Client: The target is a NUDIX domain-containing protein from Actinomycetota: MAATHPASGPRRQRVAVYGLCEDSEDRVLLVRAAPYLTVAGQWFLPGGGLDHGEDPASGLRREFSEETGLEVDVGDLRGVLSDVFELPDGADLHTIRIIYDIRSFSGALRDEVDGSSDVARWVPIQEAWELPLRPYVRRALSELR

The starting minibinder is: MLSFEELIEKLAKKLGRDSPLFRKRALSFLREAEKRIPKSSLSDEEFEEALIEYAIYKLSPGS

Predicted structure:
């Protein structure tokens, strides 16, 4: 379908970083969007948008600590995805999503309090497809593993 | 200049969400925006719109 959407608002761009964190039992680490978000209940990879001036690896370690409680060693680049999301005010948000492997991790998994996620869970890969995944997560799991 | 409570009402209406958690987060993001957005040379209306735009960005697709 050749859908046309009127250009209605500003065009914004962000860079975000995420980790594909798998364990020895073929589980992937996923987090669930907090109830206050418009995407509440959808599942995403640990990660998020970089602060201004923040290096990708630093941002990824920060997001992992915040969202999962884990301290991670950032591994190799897996790939780069992108998408455009229309925000509720009509702005187009172009996100460049940098996806890394996680080389190793330590600490105890825990749920984030008062943040953008509310659950962190090891999910068997086969069961992940049954979750309401954010679209980019489906792409990452199918294309970048 | 609209109060943060009035701005939260606008956000709730525009986003179609309204809960104690939503309002708590919306307030937090409005306060963040106020610290980050320079208001010199902006009208009150322009500043309010900038605060709203920031908050929508933070309340929408998330990570």
């Amino acid at each position: 379908m050749a859908a046309t959407h009127p250009a209605s608002g500003p065009r914004r761009q962000r860079v975000a970083v995420y980790g594909l964190c798998e364990d020895s039992e073929d589980r992937v680490l996923l987090v669930r969007a907090a109830p206050y978000l418009t995407v509440a209940g959808q599942w995403f990879l640990p990660g998020g948008g970089l602060d201004h001036g923040e290096d990708p690896a630093s941002g990824l370690r920060r997001e992992f600590s915040e969202e999962t409680g884990l301290e991670v060693d950032v591994g190799d680049l897996r790939g780069v995805l992108s998408d455009v999301f229309e925000l509720p005010d009509g702005a187009d948000l172009h996100t460049i999503r940098i996806i890394y492997d996680i080389r190793s991790f330590s600490g105890a998994l825990r749920d984030e309090v008062d943040g953008s996620s509310d659950v962190a869970r090891w999910v068997p890969i086969q069961e992940a497809w049954e979750l309401p995944l954010r679209p980019y997560v489906r792409r990452a799991l199918s294309e970048l593993r | 200049m609209l109060s943060f409570e009035e701005l939260i009402e606008k956000l709730a209406k525009k986003l179609g969400r309204d809960s104690p958690l939503f309002r708590k987060r919306a307030l937090s993001f409005l306060r963040e925006a106020e610290k980050r957005i320079p208001k010199s040379s902006l009208s009150d209306e322009e500043f309010e719109e900038a605060l709203i735009e920031y908050a929508i960005y933070k309340l929408s697709p998330g990570s």

Consultant: Every structure and binding effect we discuss is inferred by computation, not measured.

Client: The first step is E53Y, in the binder's third helix. Glu53 sits near the target's like-charged Asp89. What happens?

Consultant: Predicted affinity is lower. Tyr53 rests against target Pro10 and Arg12 and hydrogen-bonds to the arginine, but binder Ser63 loses its bonds to target Gly47 and Glu67 while gaining one to Arg97. That disturbance at the tail may outweigh the relief of repulsion.

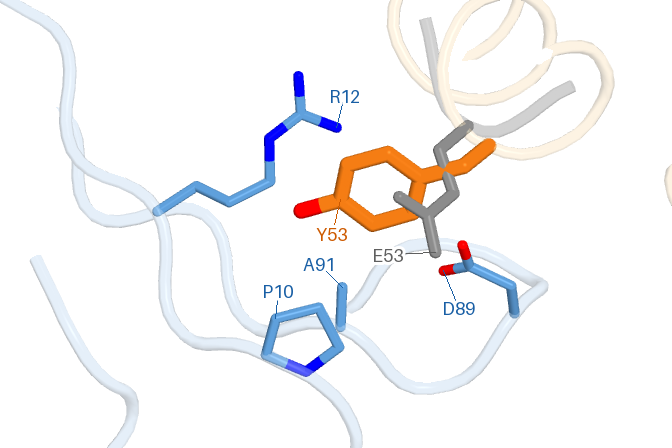
E53Y beside target Pro10, Arg12 and Asp89, with the old side chain gray, the new one orange and target residues blue. In every panel, a dashed line is a polar contact in that particular model; the description keeps to bonds found in a majority of the models.

Client: What about L21F with K58V? Leu21, in helix 2, lies against target Pro35 and Tyr36, while Lys58 grazes Tyr36 and Leu37.

Consultant: The pair is predicted to destabilize the complex greatly, and no reliable binding arrangement emerges. Phenylalanine may be too bulky here, or valine may weaken helix 3.

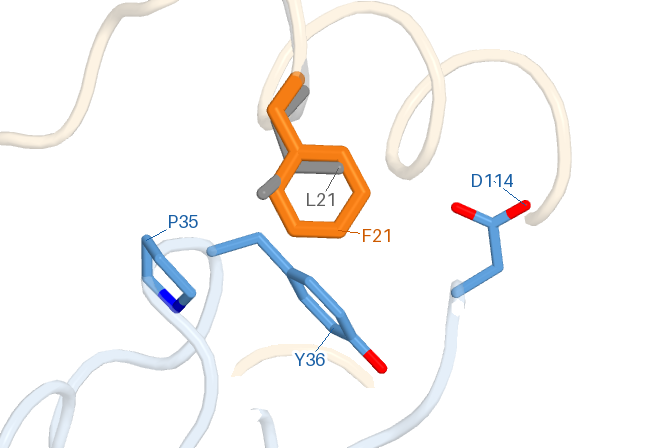
L21F near target Pro35, Tyr36 and Asp114.

Client: And K24N with G62Q? Lys24 forms a salt bridge with target Asp114, and the backbone of Gly62, in the tail, hydrogen-bonds to target Arg14.

Consultant: This design is less likely to bind, by the model, and cannot be placed confidently. Either the lost charge or the loss of glycine's flexibility could be responsible.

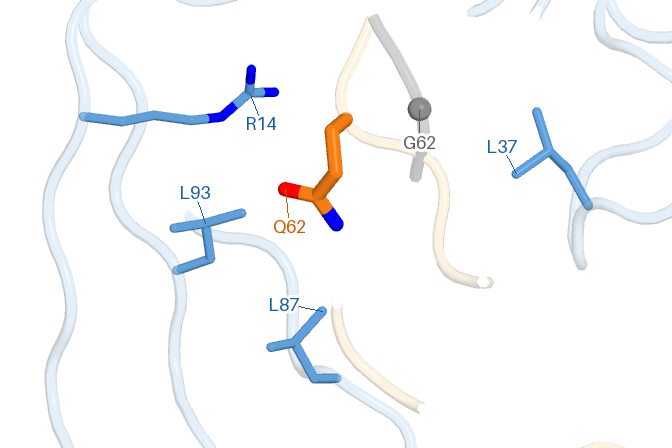
G62Q near target Arg14, Leu37 and Leu87.

Client: P61F changes the tail proline, which touches target Phe85 and Leu87 and bonds through its backbone to Arg134. How does it fare?

Consultant: It is predicted to be harmless, with no gain, so the baseline stays. Phe61 contacts target Arg14, Phe85, Leu87 and Leu93, but binder Ser60 and Gly62 lose backbone hydrogen bonds. The effects may cancel.

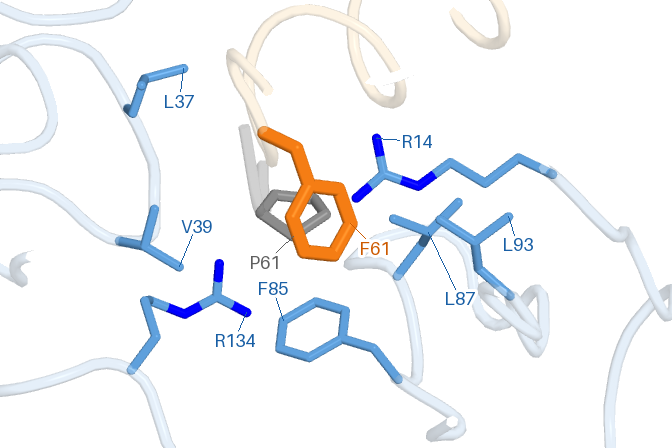
P61F among target Arg14, Phe85, Leu87 and Leu93.

Client: Next come L15A and F29Y. Leu15, in helix 1, nestles against target Thr38 and Pro88, and Phe29, in helix 2, against Tyr36.

Consultant: This is expected to be a weaker binder. Tyr29 adds a hydrogen bond to target Tyr36, but Ala15 hardly reaches Pro88. Lost hydrophobic packing is a plausible cause, though neither mutation is isolated.

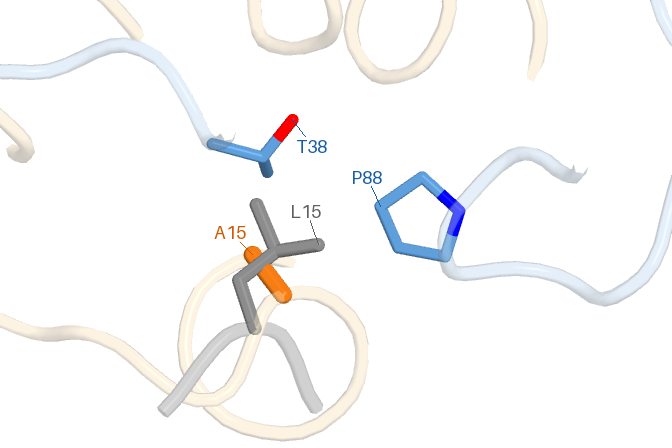
L15A beside target Thr38 and Pro88.

Client: What do R25K and S63N do? Arg25 leans on target Tyr36 and bonds to the Asp114 backbone. The terminal Ser63 touches target Phe44 and hydrogen-bonds to Glu67, Ser116 and the Gly47 backbone.

Consultant: They are predicted to stabilize the complex and become the baseline. Both keep those contacts, and Asn63 adds packing against target Gly47 and Gly48, plus a bond from its backbone to Arg134. The longer amide may fill this polar site better, although Lys25 could also contribute.

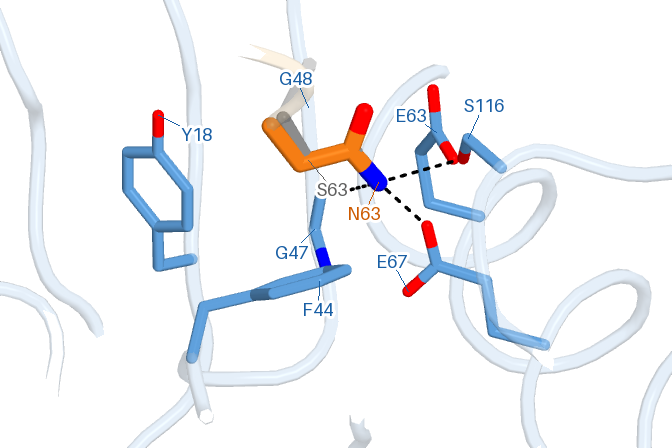
S63N among target Phe44, Gly47, Gly48, Glu67 and Ser116.

Client: From there, G62N replaces the glycine whose backbone bonds to target Arg14. What follows?

Consultant: The mutation is predicted to be harmful. That bond survives, but binder Asn63 loses its packing against target Gly47 and Gly48, and binder Pro61 its bond to Arg134. Glycine may permit a tail shape that side chains disfavor, which also fits G62Q.

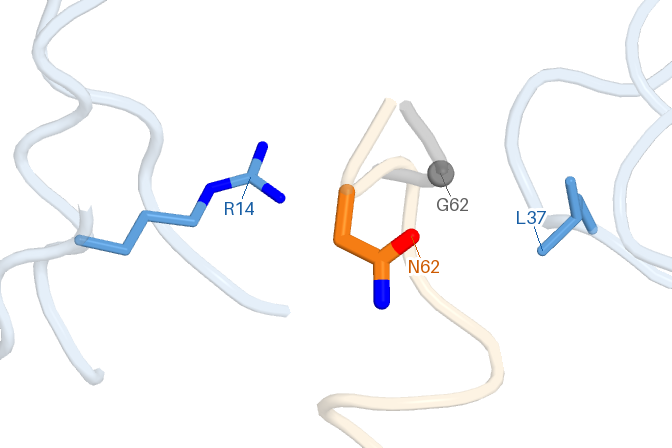
G62N near target Arg14 and Leu37.

Client: How about R17Y with S60Q? The loop residue Arg17 contacts target Leu37 and Thr38 and bonds to the backbones of Pro35 and Leu37. Ser60's backbone bonds to target Thr38.

Consultant: Predicted affinity is far lower. With no trustworthy arrangement, there are no new contacts to interpret; crowding by a ring or by the longer glutamine is only a guess.

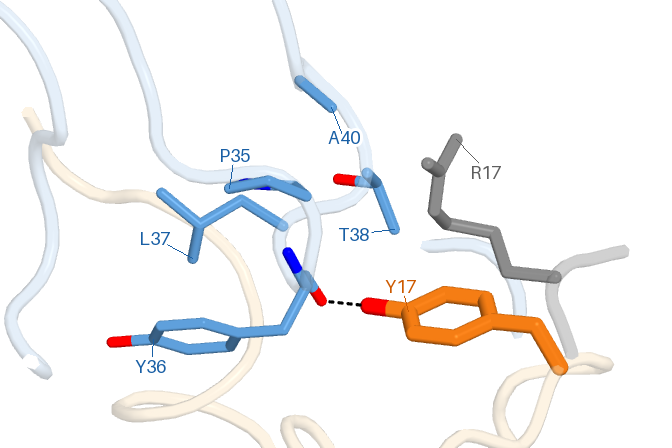
R17Y beside target Pro35, Leu37 and Thr38.

Client: Now K25N and Y57W. Lys25 meets target Tyr36 and the Asp114 backbone, while Tyr57, in helix 3, lies against target Arg12, Arg14 and Leu93.

Consultant: By the model, this version is much less likely to bind, and its placement is uncertain. Asparagine might be too short or tryptophan too large.

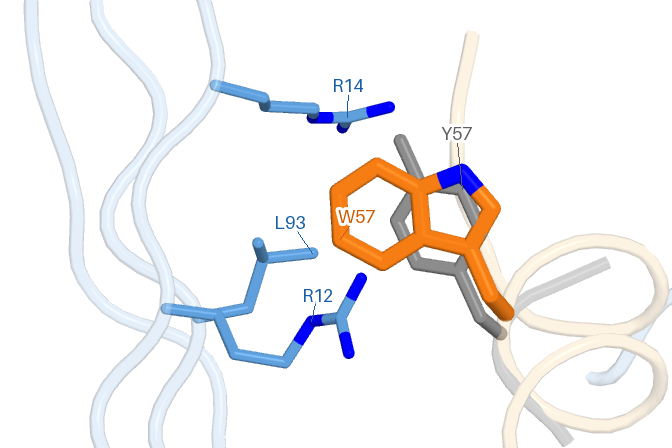
Y57W among target Arg12, Arg14 and Leu93.

Client: What of L21V with F29I? Both original residues contact target Tyr36, and Leu21 also meets Pro35.

Consultant: Together they are predicted to destabilize the complex. Val21 only brushes target Tyr36, Ile29 makes no lasting contact, and binder Lys25 loses its bond to target Asp114. These smaller, beta-branched side chains probably lack the reach.

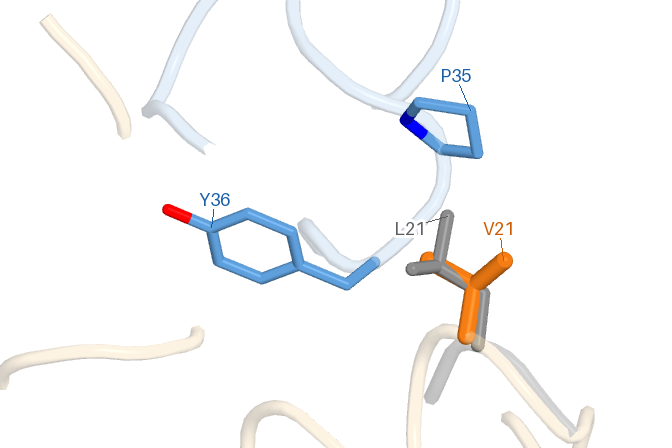
L21V beside target Pro35 and Tyr36.

Client: And F29Y with L59E? Phe29 and Leu59 both touch target Tyr36, and Leu59 pairs backbone to backbone with Thr38.

Consultant: A much weaker binder is expected. Those contacts persist and Tyr29 bonds to target Tyr36, but binder Leu15, Arg17 and Leu21 lose some packing along that target loop. Placing a charge in leucine's hydrophobic spot may be costly, though Tyr29 could share the blame.

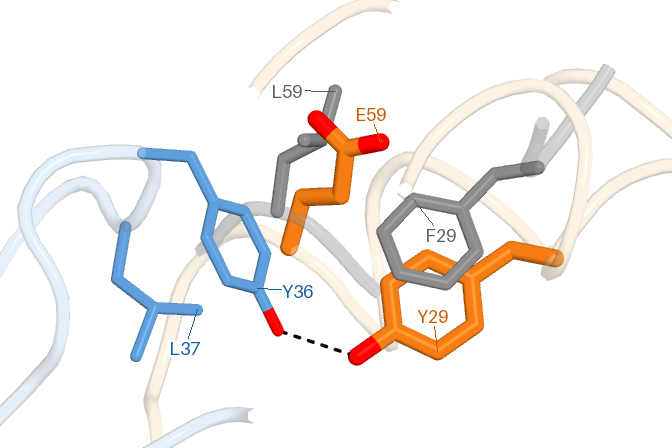
L59E and F29Y near target Tyr36 and Leu37.

Client: This step combines F29V and I56Q. Phe29 rests on target Tyr36, and Ile56 on target Pro88 and Asp89.

Consultant: The combination is predicted to be very harmful. Val29 has no steady partner, and Gln56 shifts to target Leu87. Giving up nonpolar packing on both helices is the likely cost.

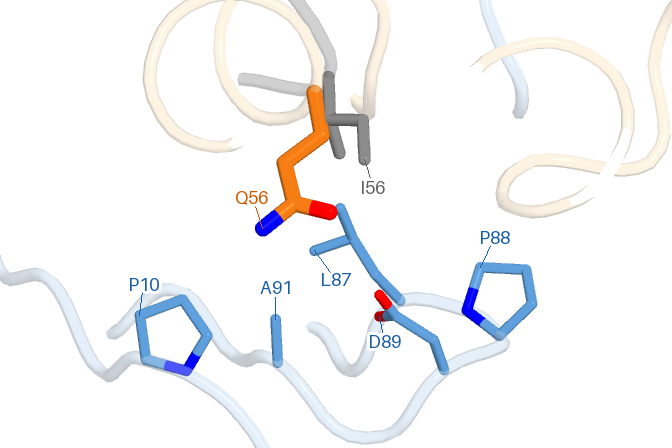
I56Q near target Leu87, Pro88 and Asp89.

Client: What comes of L15V with F29M? Leu15 sits against target Thr38 and Pro88, and Phe29 against target Tyr36.

Consultant: By the model, this variant is less likely to bind. Val15 keeps its contact with target Pro88 but not Thr38, and Met29 finds no lasting partner. Binder Arg17 also loses its bond to target Pro35. The reduced packing probably outweighs a new salt bridge between binder Lys25 and target Asp114.

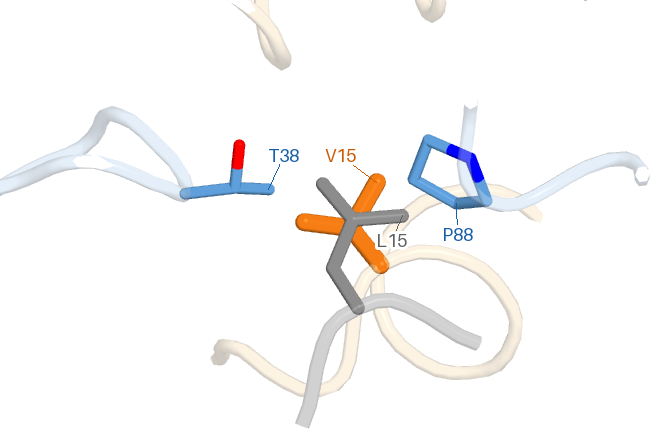
L15V beside target Thr38 and Pro88.

Client: What about R17I and E53R? Arg17 touches target Leu37 and Thr38 and bonds to that loop's backbone; Glu53 now only skims target Arg12 and Asp89.

Consultant: Predicted affinity is higher, and both are carried forward. Ile17 keeps just the packing against target Thr38, and Arg53 remains marginal, so the contacts don't explain the gain. Removing a negative charge near target Asp89 might help.

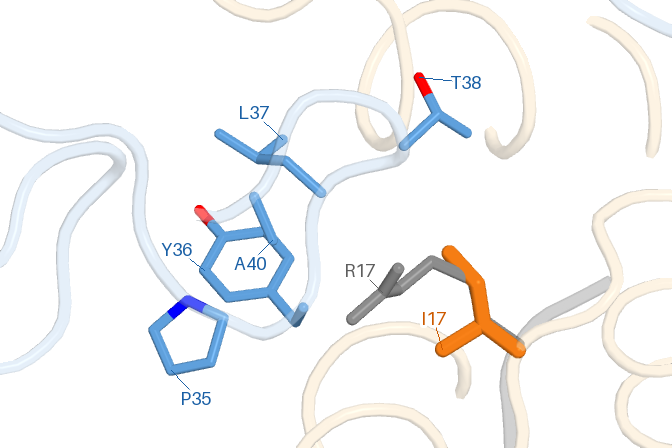
R17I beside target Pro35, Leu37 and Thr38.

Client: Then P61G? In this baseline, Pro61 contacts target Phe85 and Leu93, with a backbone bond to Arg134.

Consultant: The design is more likely to bind, by the model, and becomes the baseline. Gly61 merely grazes target Val39, so added contact isn't the reason. A freer tail may settle more comfortably, and P61F already suggests that bulk buys little here.

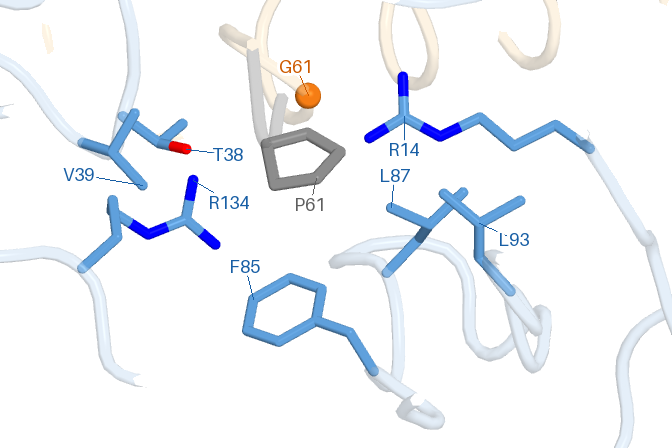
P61G near target Val39, Phe85, Leu93 and Arg134.

Client: What does F29V do alone, replacing the ring that meets target Tyr36?

Consultant: It is predicted to destabilize the complex. Val29 makes no persistent target contact, and nothing else is lost. This isolates position 29 and suggests that the ring's packing matters.

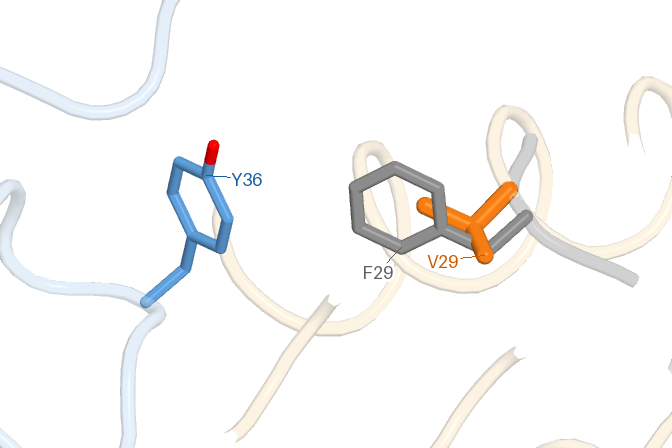
F29V beside target Tyr36.

Client: How do R53Y and K58Y fare? Arg53 lightly touches target Arg12 and Asp89, and Lys58 skims target Leu37.

Consultant: Predicted affinity is lower. Tyr53 settles against target Asp89, while Tyr58 scarcely meets Tyr36 and Leu37. The contacts offer no clear cause, though tyrosine at 53 is also unfavorable in the first step.

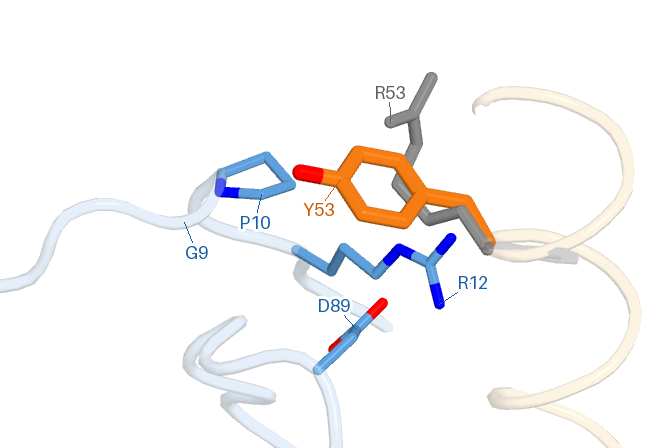
R53Y near target Pro10, Arg12 and Asp89.

Client: And K24R with Y54E? Lys24 now hardly reaches target Asp114, and Tyr54 has no consistent target contact.

Consultant: The pair is predicted to be helpful and joins the baseline. Arg24 forms a salt bridge with target Asp114, and Glu54 another with target Arg12. Charge complementarity probably explains the gain, though their shares can't be separated.

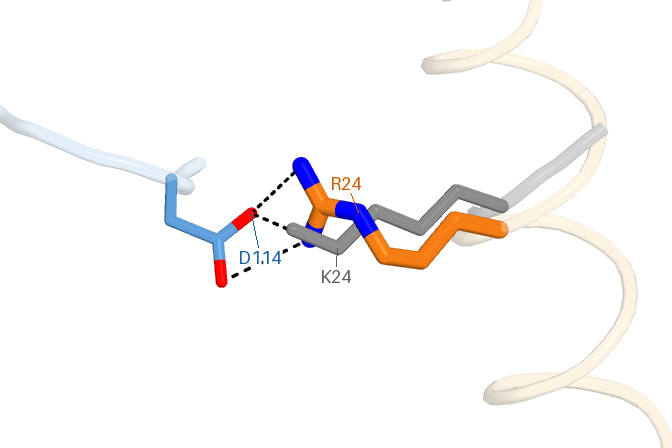
K24R beside target Asp114.

Client: What about L59M and S60T? Leu59 lies on target Tyr36 and pairs with the Thr38 backbone. Ser60 only brushes target Leu37, Thr38, Val39, Leu87 and Pro88.

Consultant: This is expected to be a weaker binder. Met59 keeps leucine's contacts and Thr60 gains packing with target Phe85, Leu87 and Pro88, while binder Lys25 loses packing against target Asp114. The cause is unclear; methionine's flexibility or threonine's poorer fit in a helix may contribute.

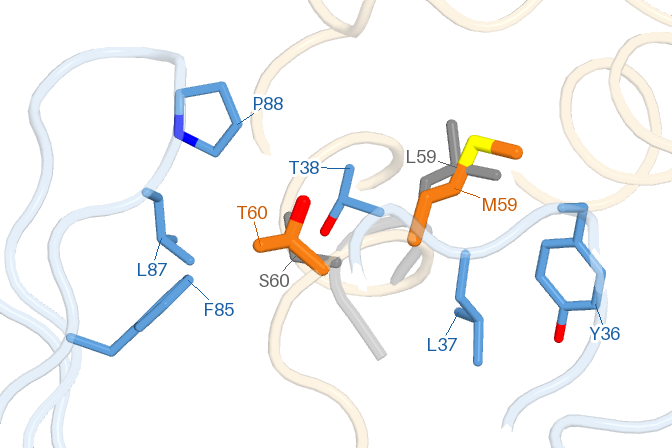
S60T and L59M among target Tyr36, Thr38, Phe85, Leu87 and Pro88.

Client: Which design comes out best overall?

Consultant: The one carrying R17I, K24R, R25K, E53R, Y54E, P61G and S63N. It is expected to be a far stronger binder than the start, with a confidently predicted interface: MLSFEELIEKLAKKLGIDSPLFRRKALSFLREAEKRIPKSSLSDEEFEEALIREAIYKLSGGN

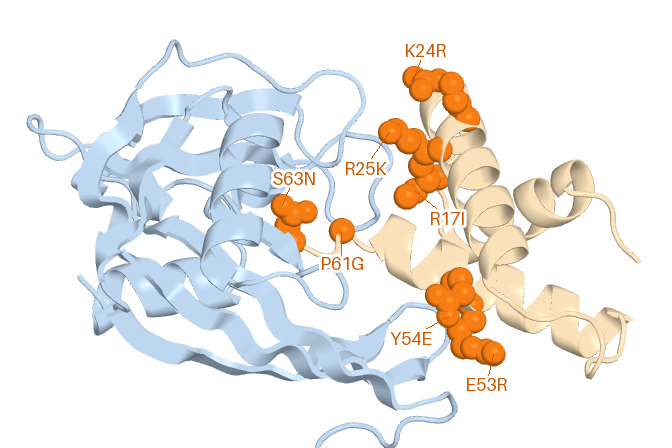
The final complex, with the target pale blue, the binder pale orange and side chains that differ from the start as orange spheres.

Client: So what does this target want from a binder?

Consultant: The predictions favor hydrophobic packing around target Tyr36, supplied by binder Leu21, Phe29 and Leu59, with the clearest evidence for Phe29. Binder Leu15 and Ile17 cover target Thr38, binder Ile56 meets target Pro88 and Asp89, and binder Tyr57 lies against target Arg12, Arg14 and Leu93.

They also favor complementary charges: binder Arg24 and Lys25 toward target Asp114, and binder Glu54 toward target Arg12. The preferred tail has flexible glycines at 61 and 62, then a polar Asn63 bonding to target Gly47, Glu67 and Ser116.

They disfavor shrinking Phe29, replacing Gly62 or putting tyrosine at 53. Paired mutations suggest, less firmly, avoiding smaller residues at 15 and 21, bulkier rings at 21 and 57, and polar or charged ones at 56 and 59.